# Reading a minibinder interface, one substitution at a time

Our target was a DUF465 domain-containing protein from Alcanivorax, and the sequence used may represent just one domain of it.

Target sequence: MLGENHSIHHEFPDLHEKIDLLSREDPVFREQILEHDKLDKQIRGLEMRESPVADAQMETMKHQRLQLKDHIYQRLMRTD

Starting minibinder, 94 residues: SEKEIRKILKRLLKIARKVLKNLDKIEISDIEKLLELGELLPSAAARYAFRNLAKAARNLRKTQAKYPPDSPEVKKAEEEVEFQGYSILDDYAH

Predicted starting complex, target first:
């Protein structure tokens, strides 16, 4: 699962070690990573279909993905 | 305000698109705007993303001053700008 999490690792290229550490040691962080990656896969699947109805759904899902990324980044920046 | 933040983001996205369209002649002023305007965003991940694009763009300009346009060094630097820029557009455009 973590080895397949390319979009988060790519988004935070300086933080691979901390992402890996927190994914092992912080269950909330790990679930946020898993949720982000699941959502990213769903968005990419919708993009390949090129459906106008899917565009509104995709916008909502992209907003949710951004909120997860913000939470993930805030956890990565936390020192305690 | 929320209206002001959306205006700043819209302007940042326009600059990112311009950078992506003009990899061979990225302007220093556009890099400076990415940094300056990007730091005004309330999202920490967004500030980081625009910082990364600006760094990649600055590195591409340095690489272009040192190597020929079709060198592997310039192509690698172009790919990094493309990755950072398209990731931003995927996350924040619309």
């Amino acid at each position: 699962m973590l080895g397949e999490n390319h979009s988060i690792h790519h988004e935070f290229p300086d933080l691979h070690e901390k992402i890996d550490l927190l994914s092992r040691e912080d269950p909330v962080f790990r679930e946020q990573i898993l949720e982000h990656d699941k959502l990213d896969k769903q968005i990419r699947g919708l993009e390949m279909r090129e459906s106008p109805v899917a565009d509104a759904q995709m916008e909502t899902m992209k907003h949710q993905r951004l909120q997860l990324k913000d939470h993930i980044y805030q956890r990565l920046m936390r020192t305690d | 305000s929320e209206k002001e933040i959306r205006k700043i983001l819209k302007r940042l996205l326009k600059i990112a698109r311009k950078v992506l369209k003009n990899l061979d002649k990225i302007e220093i002023s556009d890099i400076e705007k990415l940094l300056e305007l990007g730091e005004l965003l309330p999202s920490a991940a967004a500030r980081y993303a625009f910082r990364n694009l600006a760094k990649a763009a600055r590195n591409l300009r340095k690489t272009q001053a040192k190597y020929p346009p079709d060198s592997p060094e310039v192509k690698k630097a172009e790919e990094e700008v493309e990755f950072q820029g398209y990731s931003i557009l995927d996350d924040y455009a619309h």

The site on the target combined a helical stretch bearing Ser7, His10 and Glu11, the loop from Phe12 to Leu15, and further helical residues from Glu47 to Tyr73, many of them charged.

Nobody measured binding here; every structure and outcome came from a model that predicts structures. Each variant carried one substitution in the binder and was compared with the best design so far, which we will call the reference. The first reference was the starting design, which the model could not place on the target with confidence.

## 1. Ser87Gln

We began in the binder's fourth helix, where Ser87 had no reliable contacts to inspect. Glutamine scored about level with it. The placement stayed uncertain despite the longer polar side chain, and the starting design remained the reference.

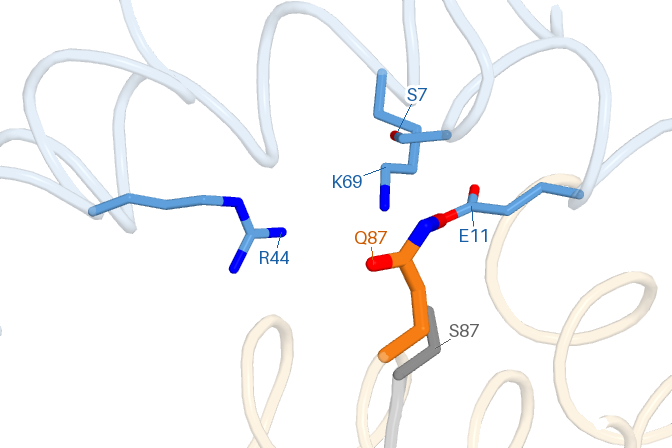
Ser87Gln near target Ser7, Glu11, Arg44 and Lys69, with the old side chain in gray, the new one in orange and target residues in blue. Throughout, dashed lines are the polar contacts of just the one model drawn; the text goes by what most predictions agree on, which may be fewer bonds.

## 2. His94Gln

His94, the binder's C-terminal residue, likewise had no known partner. With glutamine there, predicted affinity was essentially unchanged. The model still could not settle on a binding mode, so histidine stayed.

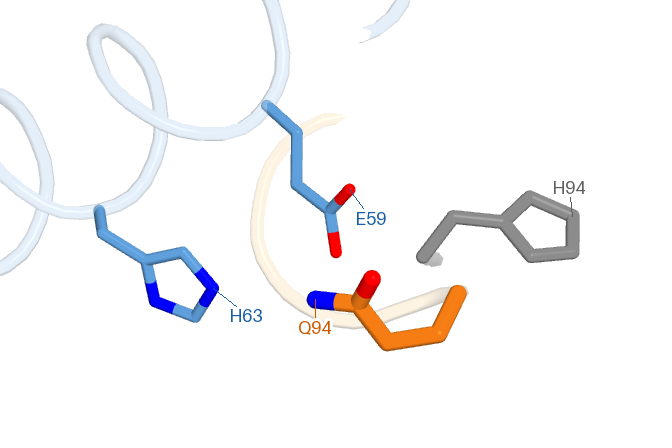
His94Gln with target Glu59 and His63.

## 3. Ala44Gly

Ala44 sat in the binder's third helix, also without trustworthy contacts. The glycine variant was superior by the score and became the reference. The binder now had a defined position, with Gly44 just grazing target Tyr73. Glycine usually destabilizes a helix, but removing the methyl group may have let this one approach the target's ring more closely.

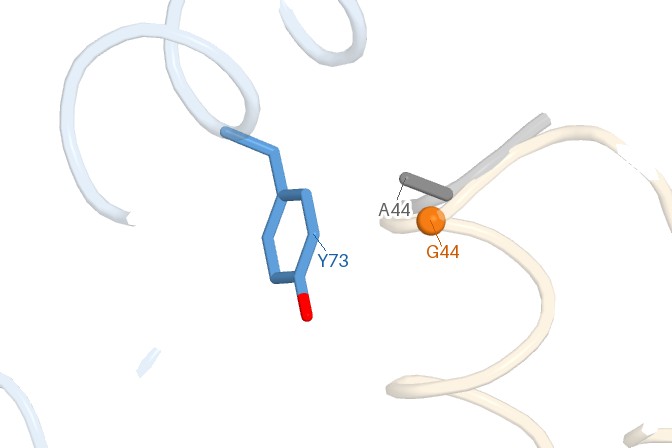
Ala44Gly with target Tyr73.

## 4. Ala45Leu

Next door, Ala45 rested against target Lys69, Asp70 and Tyr73. Replacing it with leucine increased predicted affinity greatly, and this substitution was carried forward too.

Leu45 kept all three neighbors and also reached target Phe12. A larger hydrophobic side chain probably filled the space between the two aromatic rings and the aliphatic stem of the lysine. Elsewhere, binder Tyr48 and Asn52 gained packing against target Asp14 and Pro13, respectively. Binder Ser43 lost a hydrogen bond to target Asp70, while binder Asp90 was relieved of a nearby like charge, target Asp40.

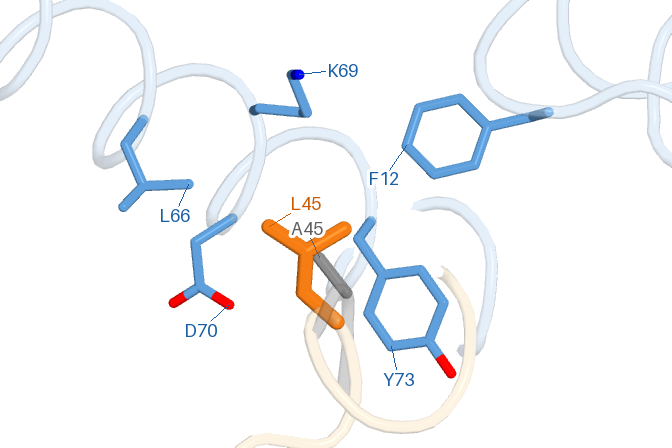
Ala45Leu with target Phe12, Leu66, Lys69, Asp70 and Tyr73.

## 5. Ser87Ala

In this reference, binder Ser87 formed a hydrogen bond with target Glu11. Alanine, which lacks the hydroxyl, scored about the same and was not adopted. It only brushed Glu11, suggesting that this hydrogen bond was worth little, perhaps because water could replace it.

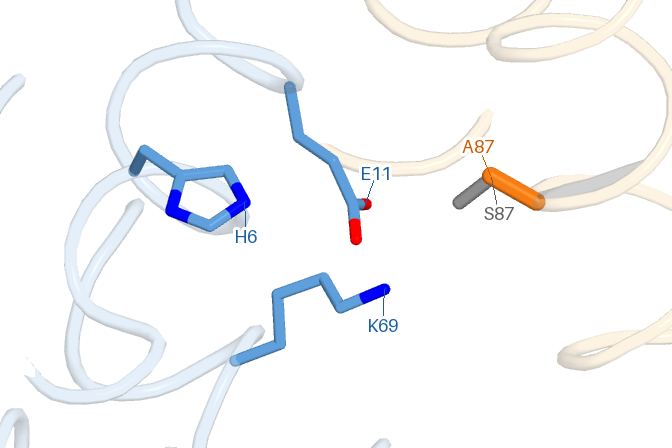
Ser87Ala with target His6, Glu11 and Lys69.

## 6. Leu45Lys

What about lysine in place of Leu45, which lay against target Phe12, Lys69, Asp70 and Tyr73? That variant scored far below the reference, and the model could no longer position it reliably. Lysine might in principle have paired with target Asp70, but burying a charge among aromatic rings, beside another lysine, probably cost too much.

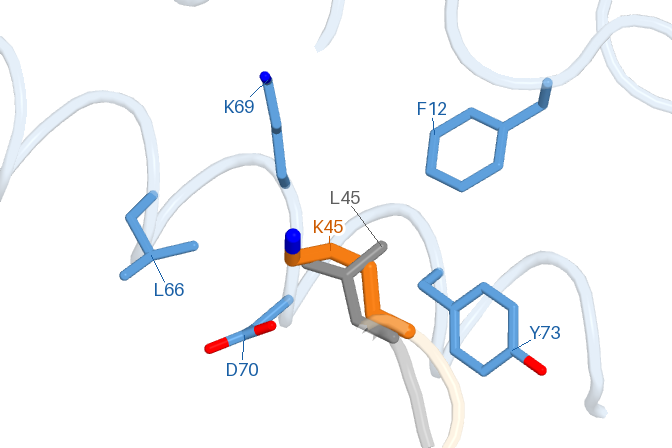
Leu45Lys with target Phe12, Leu66, Lys69, Asp70 and Tyr73.

## 7. Tyr48Glu

One helical turn along, binder Tyr48 packed against target Phe12, Asp14 and Tyr73 and hydrogen bonded to Asp14. Glutamate made the design less likely to bind, by the model, so tyrosine stayed.

Glu48 still touched both target rings but lost Asp14. A carboxylate offers less nonpolar surface than tyrosine, and the aspartate would probably repel it. A new salt bridge from binder Lys55 to target Asp14 and a hydrogen bond from binder His94 to target Glu59 did not compensate.

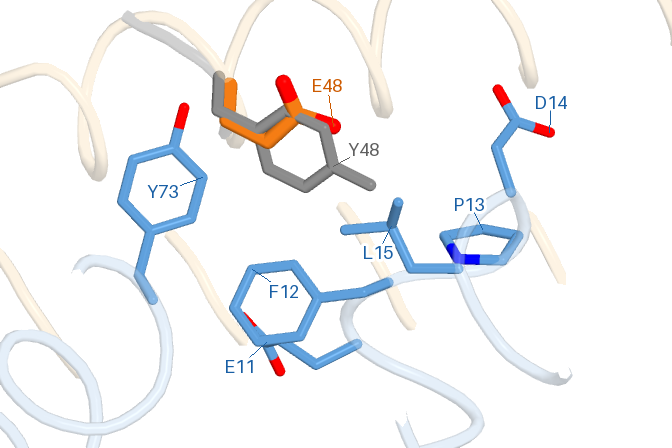
Tyr48Glu with target Phe12, Pro13, Asp14 and Tyr73.

## 8. Gln84Val

Back on the fourth helix, Gln84 hydrogen bonded to the backbone of target His10. Valine left predicted affinity roughly where it was, and the reference stood. Val84 made no lasting contact, and binder Asn52 came away from target Pro13. Apparently neither lost interaction carried much weight.

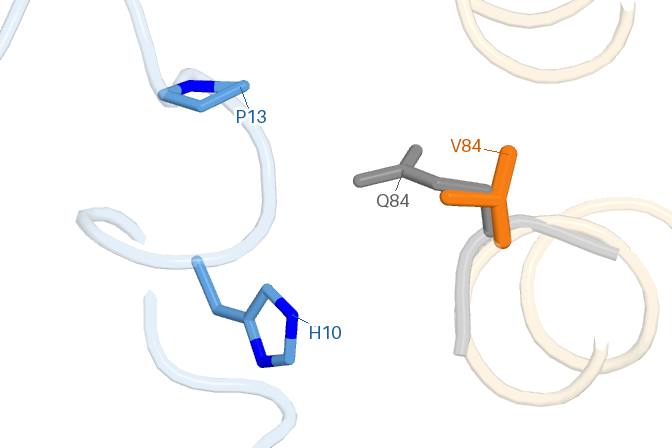
Gln84Val with target His10 and Pro13.

## 9. Asp90Tyr

Binder Asp90, on the same helix, formed salt bridges with target Lys62 and Arg65 and packed against Lys62, but also lay near the like charge of target Glu47. The tyrosine variant was inferior by the score and was set aside.

Tyr90 packed against target Ile43, Glu47, Lys62 and Arg65 and hydrogen bonded to Glu47. It touched more of the target, yet both salt bridges were gone. Charge pairing seems to have mattered more here than added surface.

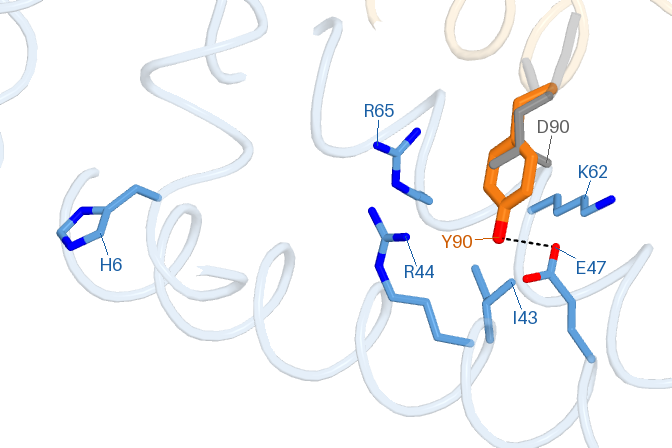
Asp90Tyr with target Ile43, Glu47, Lys62 and Arg65.

## 10. Phe83Tyr

The ring of binder Phe83, also on the fourth helix, lay against target His10 and Glu11. Adding a hydroxyl to make tyrosine barely moved the score, so phenylalanine remained. Tyr83 kept that packing, reached target His6, and hydrogen bonded to target Glu11 and the Ser7 backbone. Those bonds may only have repaid the cost of stripping water from the hydroxyl.

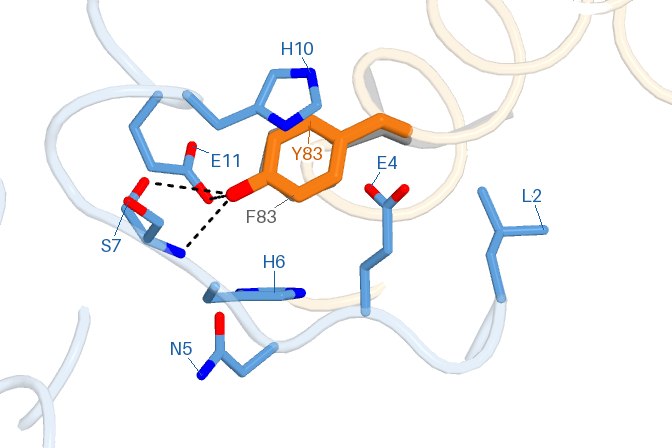
Phe83Tyr with target His6, Ser7, His10 and Glu11.

## 11. Gln84Leu

Here leucine replaced Gln84, with its hydrogen bond to the target His10 backbone. The variant was about as likely to bind, by the model, and was not kept. Leu84 only skimmed His10, while binder His94 gained a hydrogen bond to target Glu59 and packing against target Lys62. As with valine, an aliphatic side chain seemed to find little to grip.

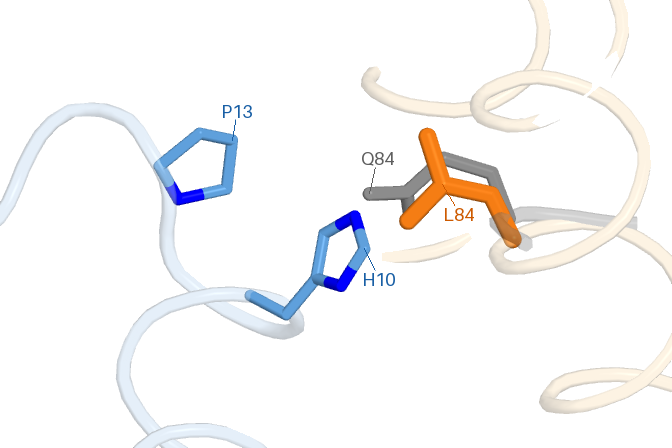
Gln84Leu with target His10 and Pro13.

## 12. Leu45Gln

Glutamine, similar in size but polar, then took the place of Leu45 among target Phe12, Lys69, Asp70 and Tyr73. Predicted affinity decreased sharply, and leucine was retained.

Gln45 touched the same four residues, so the contacts alone explained little, although binder Asp90 again approached target Asp40. The likely problem was an amide shielded from water without hydrogen bond partners. Touching the same neighbors did not mean suiting them.

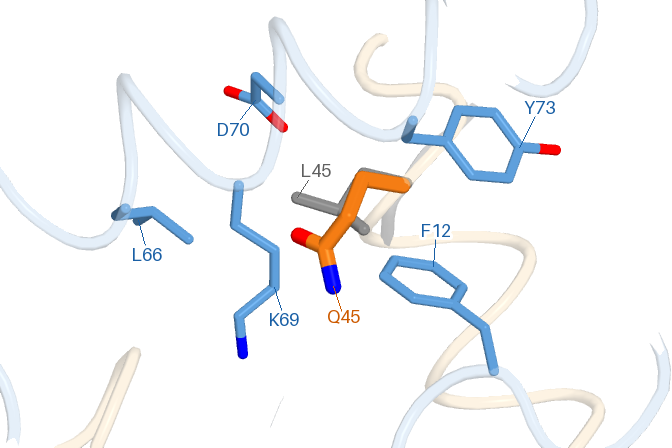
Leu45Gln with target Phe12, Leu66, Lys69, Asp70 and Tyr73.

## 13. Gln84Tyr

This variant exchanged Gln84, still hydrogen bonded to the target His10 backbone, for tyrosine. It scored above the reference and replaced it. Tyr84 preserved the backbone hydrogen bond and added packing against His10. Glutamine had offered only the bond, and valine and leucine hardly any contact, so the advantage probably came from a broad ring that could pack while its hydroxyl bonded.

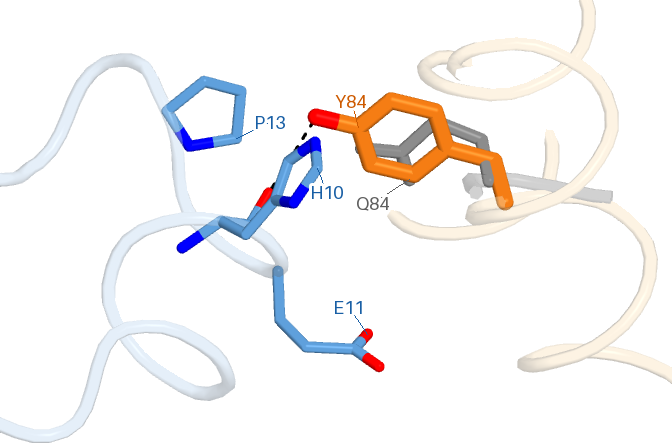
Gln84Tyr with target His10, Glu11 and Pro13.

## 14. Phe83Leu

Beside the new tyrosine, Phe83 still covered target His10 and Glu11. With leucine instead, predicted affinity decreased, and the reference held.

Leu83 touched only His10. Binder Glu80 lost its hydrogen bond to that histidine, and binder Tyr84 shifted its packing from target His10 to Pro13. Binder Asp91 gained a salt bridge with target Arg65 but approached the like charge of target Glu11. Since tyrosine had been tolerated, position 83 seemed to need an aromatic ring, perhaps partly to keep its neighbors aligned.

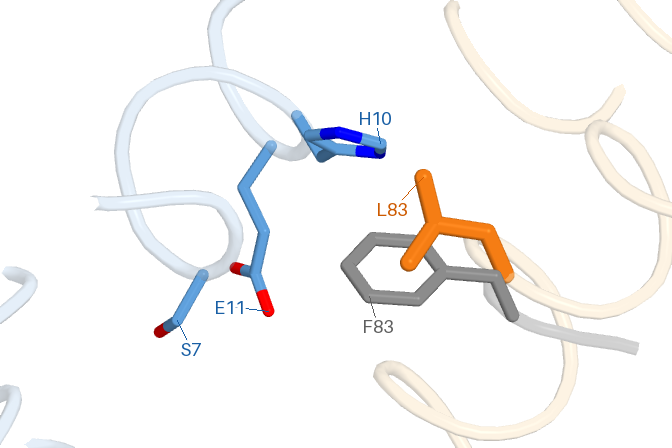
Phe83Leu with target Ser7, His10 and Glu11.

## 15. His94Gln

We revisited His94Gln, with the histidine now lightly touching target Glu59. Again the variant was neither superior nor inferior by the score, and histidine stayed. Gln94 had no persistent partner, though binder Asp91 gained a salt bridge with target Arg65. The chain's end appeared to contribute little.

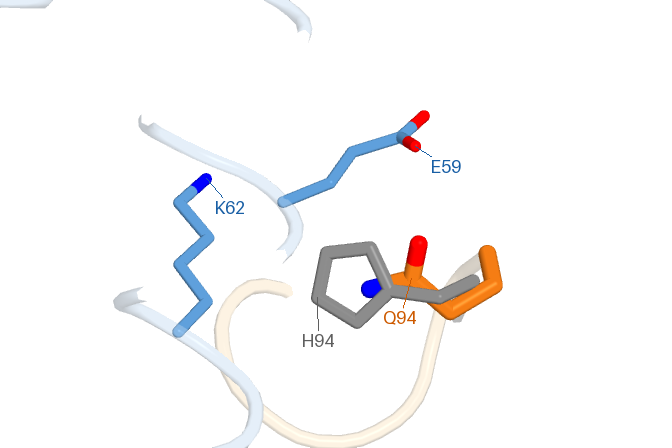
His94Gln with target Glu59 and Lys62.

## 16. Asp30Glu

Asp30, in the binder's second helix, made no regular contact with the target. Lengthening it to glutamate left predicted affinity much the same, and the reference was unchanged. Glu30 kept the charge and also stayed clear of the interface.

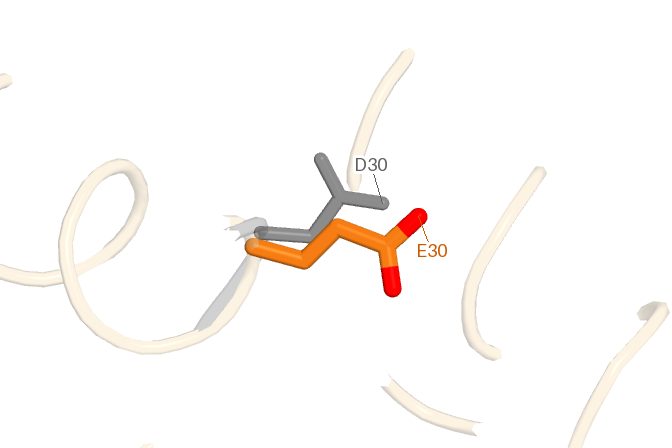
Asp30Glu, with no target residue near enough to draw.

## 17. Leu45Asp

Aspartate then brought a negative charge to the spot where Leu45 met target Phe12, Lys69, Asp70 and Tyr73. This design was far less likely to bind, by the model, and was dropped. No dependable binding mode emerged. Any attraction to target Lys69 was probably outweighed by burying a carboxylate beside target Asp70 and giving up hydrophobic packing.

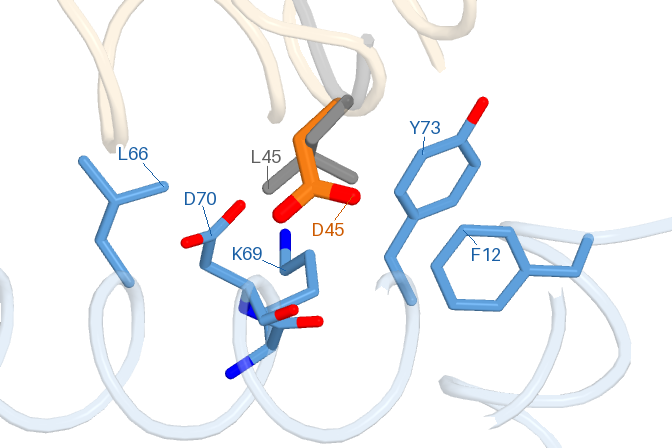
Leu45Asp laid onto the earlier design's pose, with target Phe12, Leu66, Lys69, Asp70 and Tyr73.

## 18. Ser87Gln

Ser87Gln was also tried again, with the serine now hydrogen bonded to target Glu11 and Lys69. The variant scored on a par with the reference, which was retained.

Gln87 bonded to and packed against Glu11 but lost Lys69. Binder Tyr84 also met target Glu11, and binder Asp91 paired with target Arg65 while nearing Glu11's like charge. Meanwhile, binder Gly44 lost its backbone hydrogen bond to target Tyr73, and binder Asn52 its packing against target Pro13. These exchanges may have cancelled out.

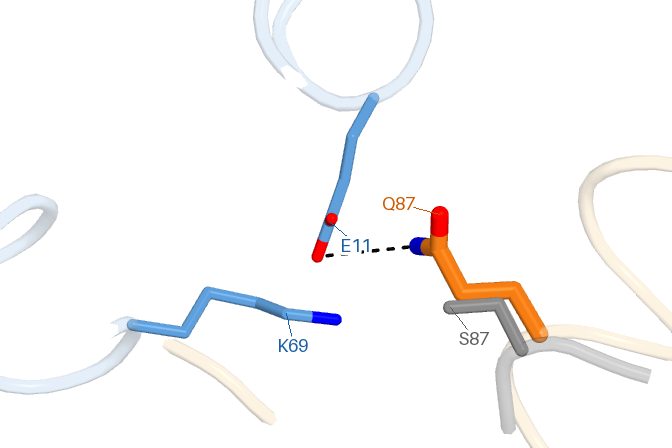
Ser87Gln with target Glu11 and Lys69.

## 19. Lys3Glu

In the binder's first helix, Lys3 had no stable partner on the target. Reversing its charge with glutamate made no appreciable difference to the score, and lysine stayed. Glu3 found no partner either, probably lying too far from the site to matter.

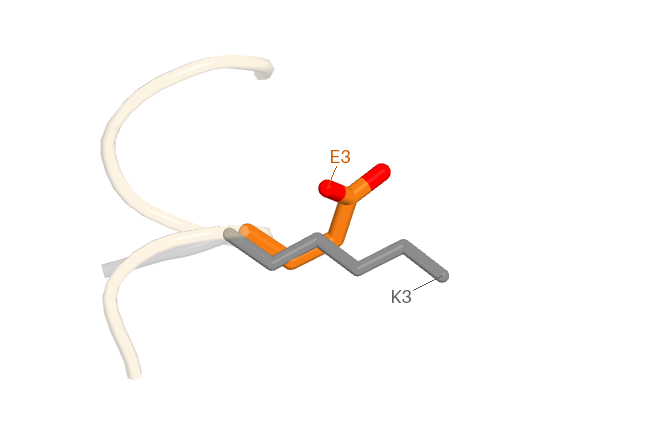
Lys3Glu, with no target residue near enough to draw.

## What the predictions favor

The best design was variant 13, combining Ala44Gly, Ala45Leu and Gln84Tyr. It scored far above the start and had a confidently predicted interface.

Final sequence: SEKEIRKILKRLLKIARKVLKNLDKIEISDIEKLLELGELLPSGLARYAFRNLAKAARNLRKTQAKYPPDSPEVKKAEEEVEFYGYSILDDYAH

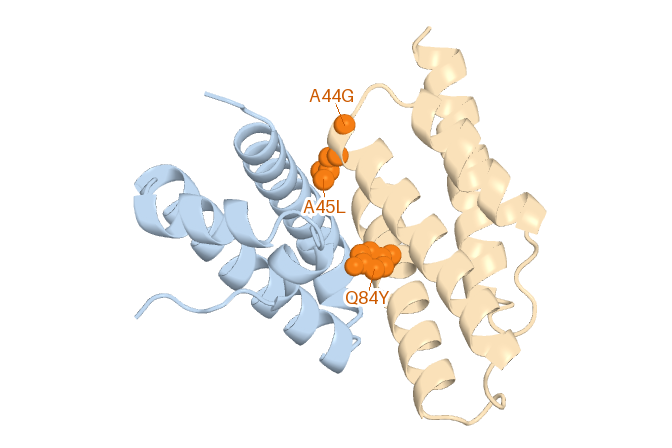
The final complex, with the target in pale blue, the binder in pale orange and side chains that differ from the start as orange spheres.

The binder's third and fourth helices carried the interface. On the third, the predictions favored leucine at position 45, against target Phe12, Lys69, Asp70 and Tyr73. Glycine suited position 44, where its backbone hydrogen bonded to target Tyr73, and tyrosine suited position 48, covering the target's Phe12 to Asp14 loop and Tyr73.

On the fourth, they favored an aromatic ring at 83, tyrosine at 84 beside target His10, and aspartate at 90 facing target Lys62 and Arg65. Binder Asn52, Glu80, Asp91 and Tyr92 also made contacts but were never varied, while positions 3, 30, 87 and 94 tolerated the changes tried.

Above all, the predictions argued against polar or charged side chains at 45. They also disfavored giving up the rings at 48 and 83, or trading the salt bridges at 90 for bulk.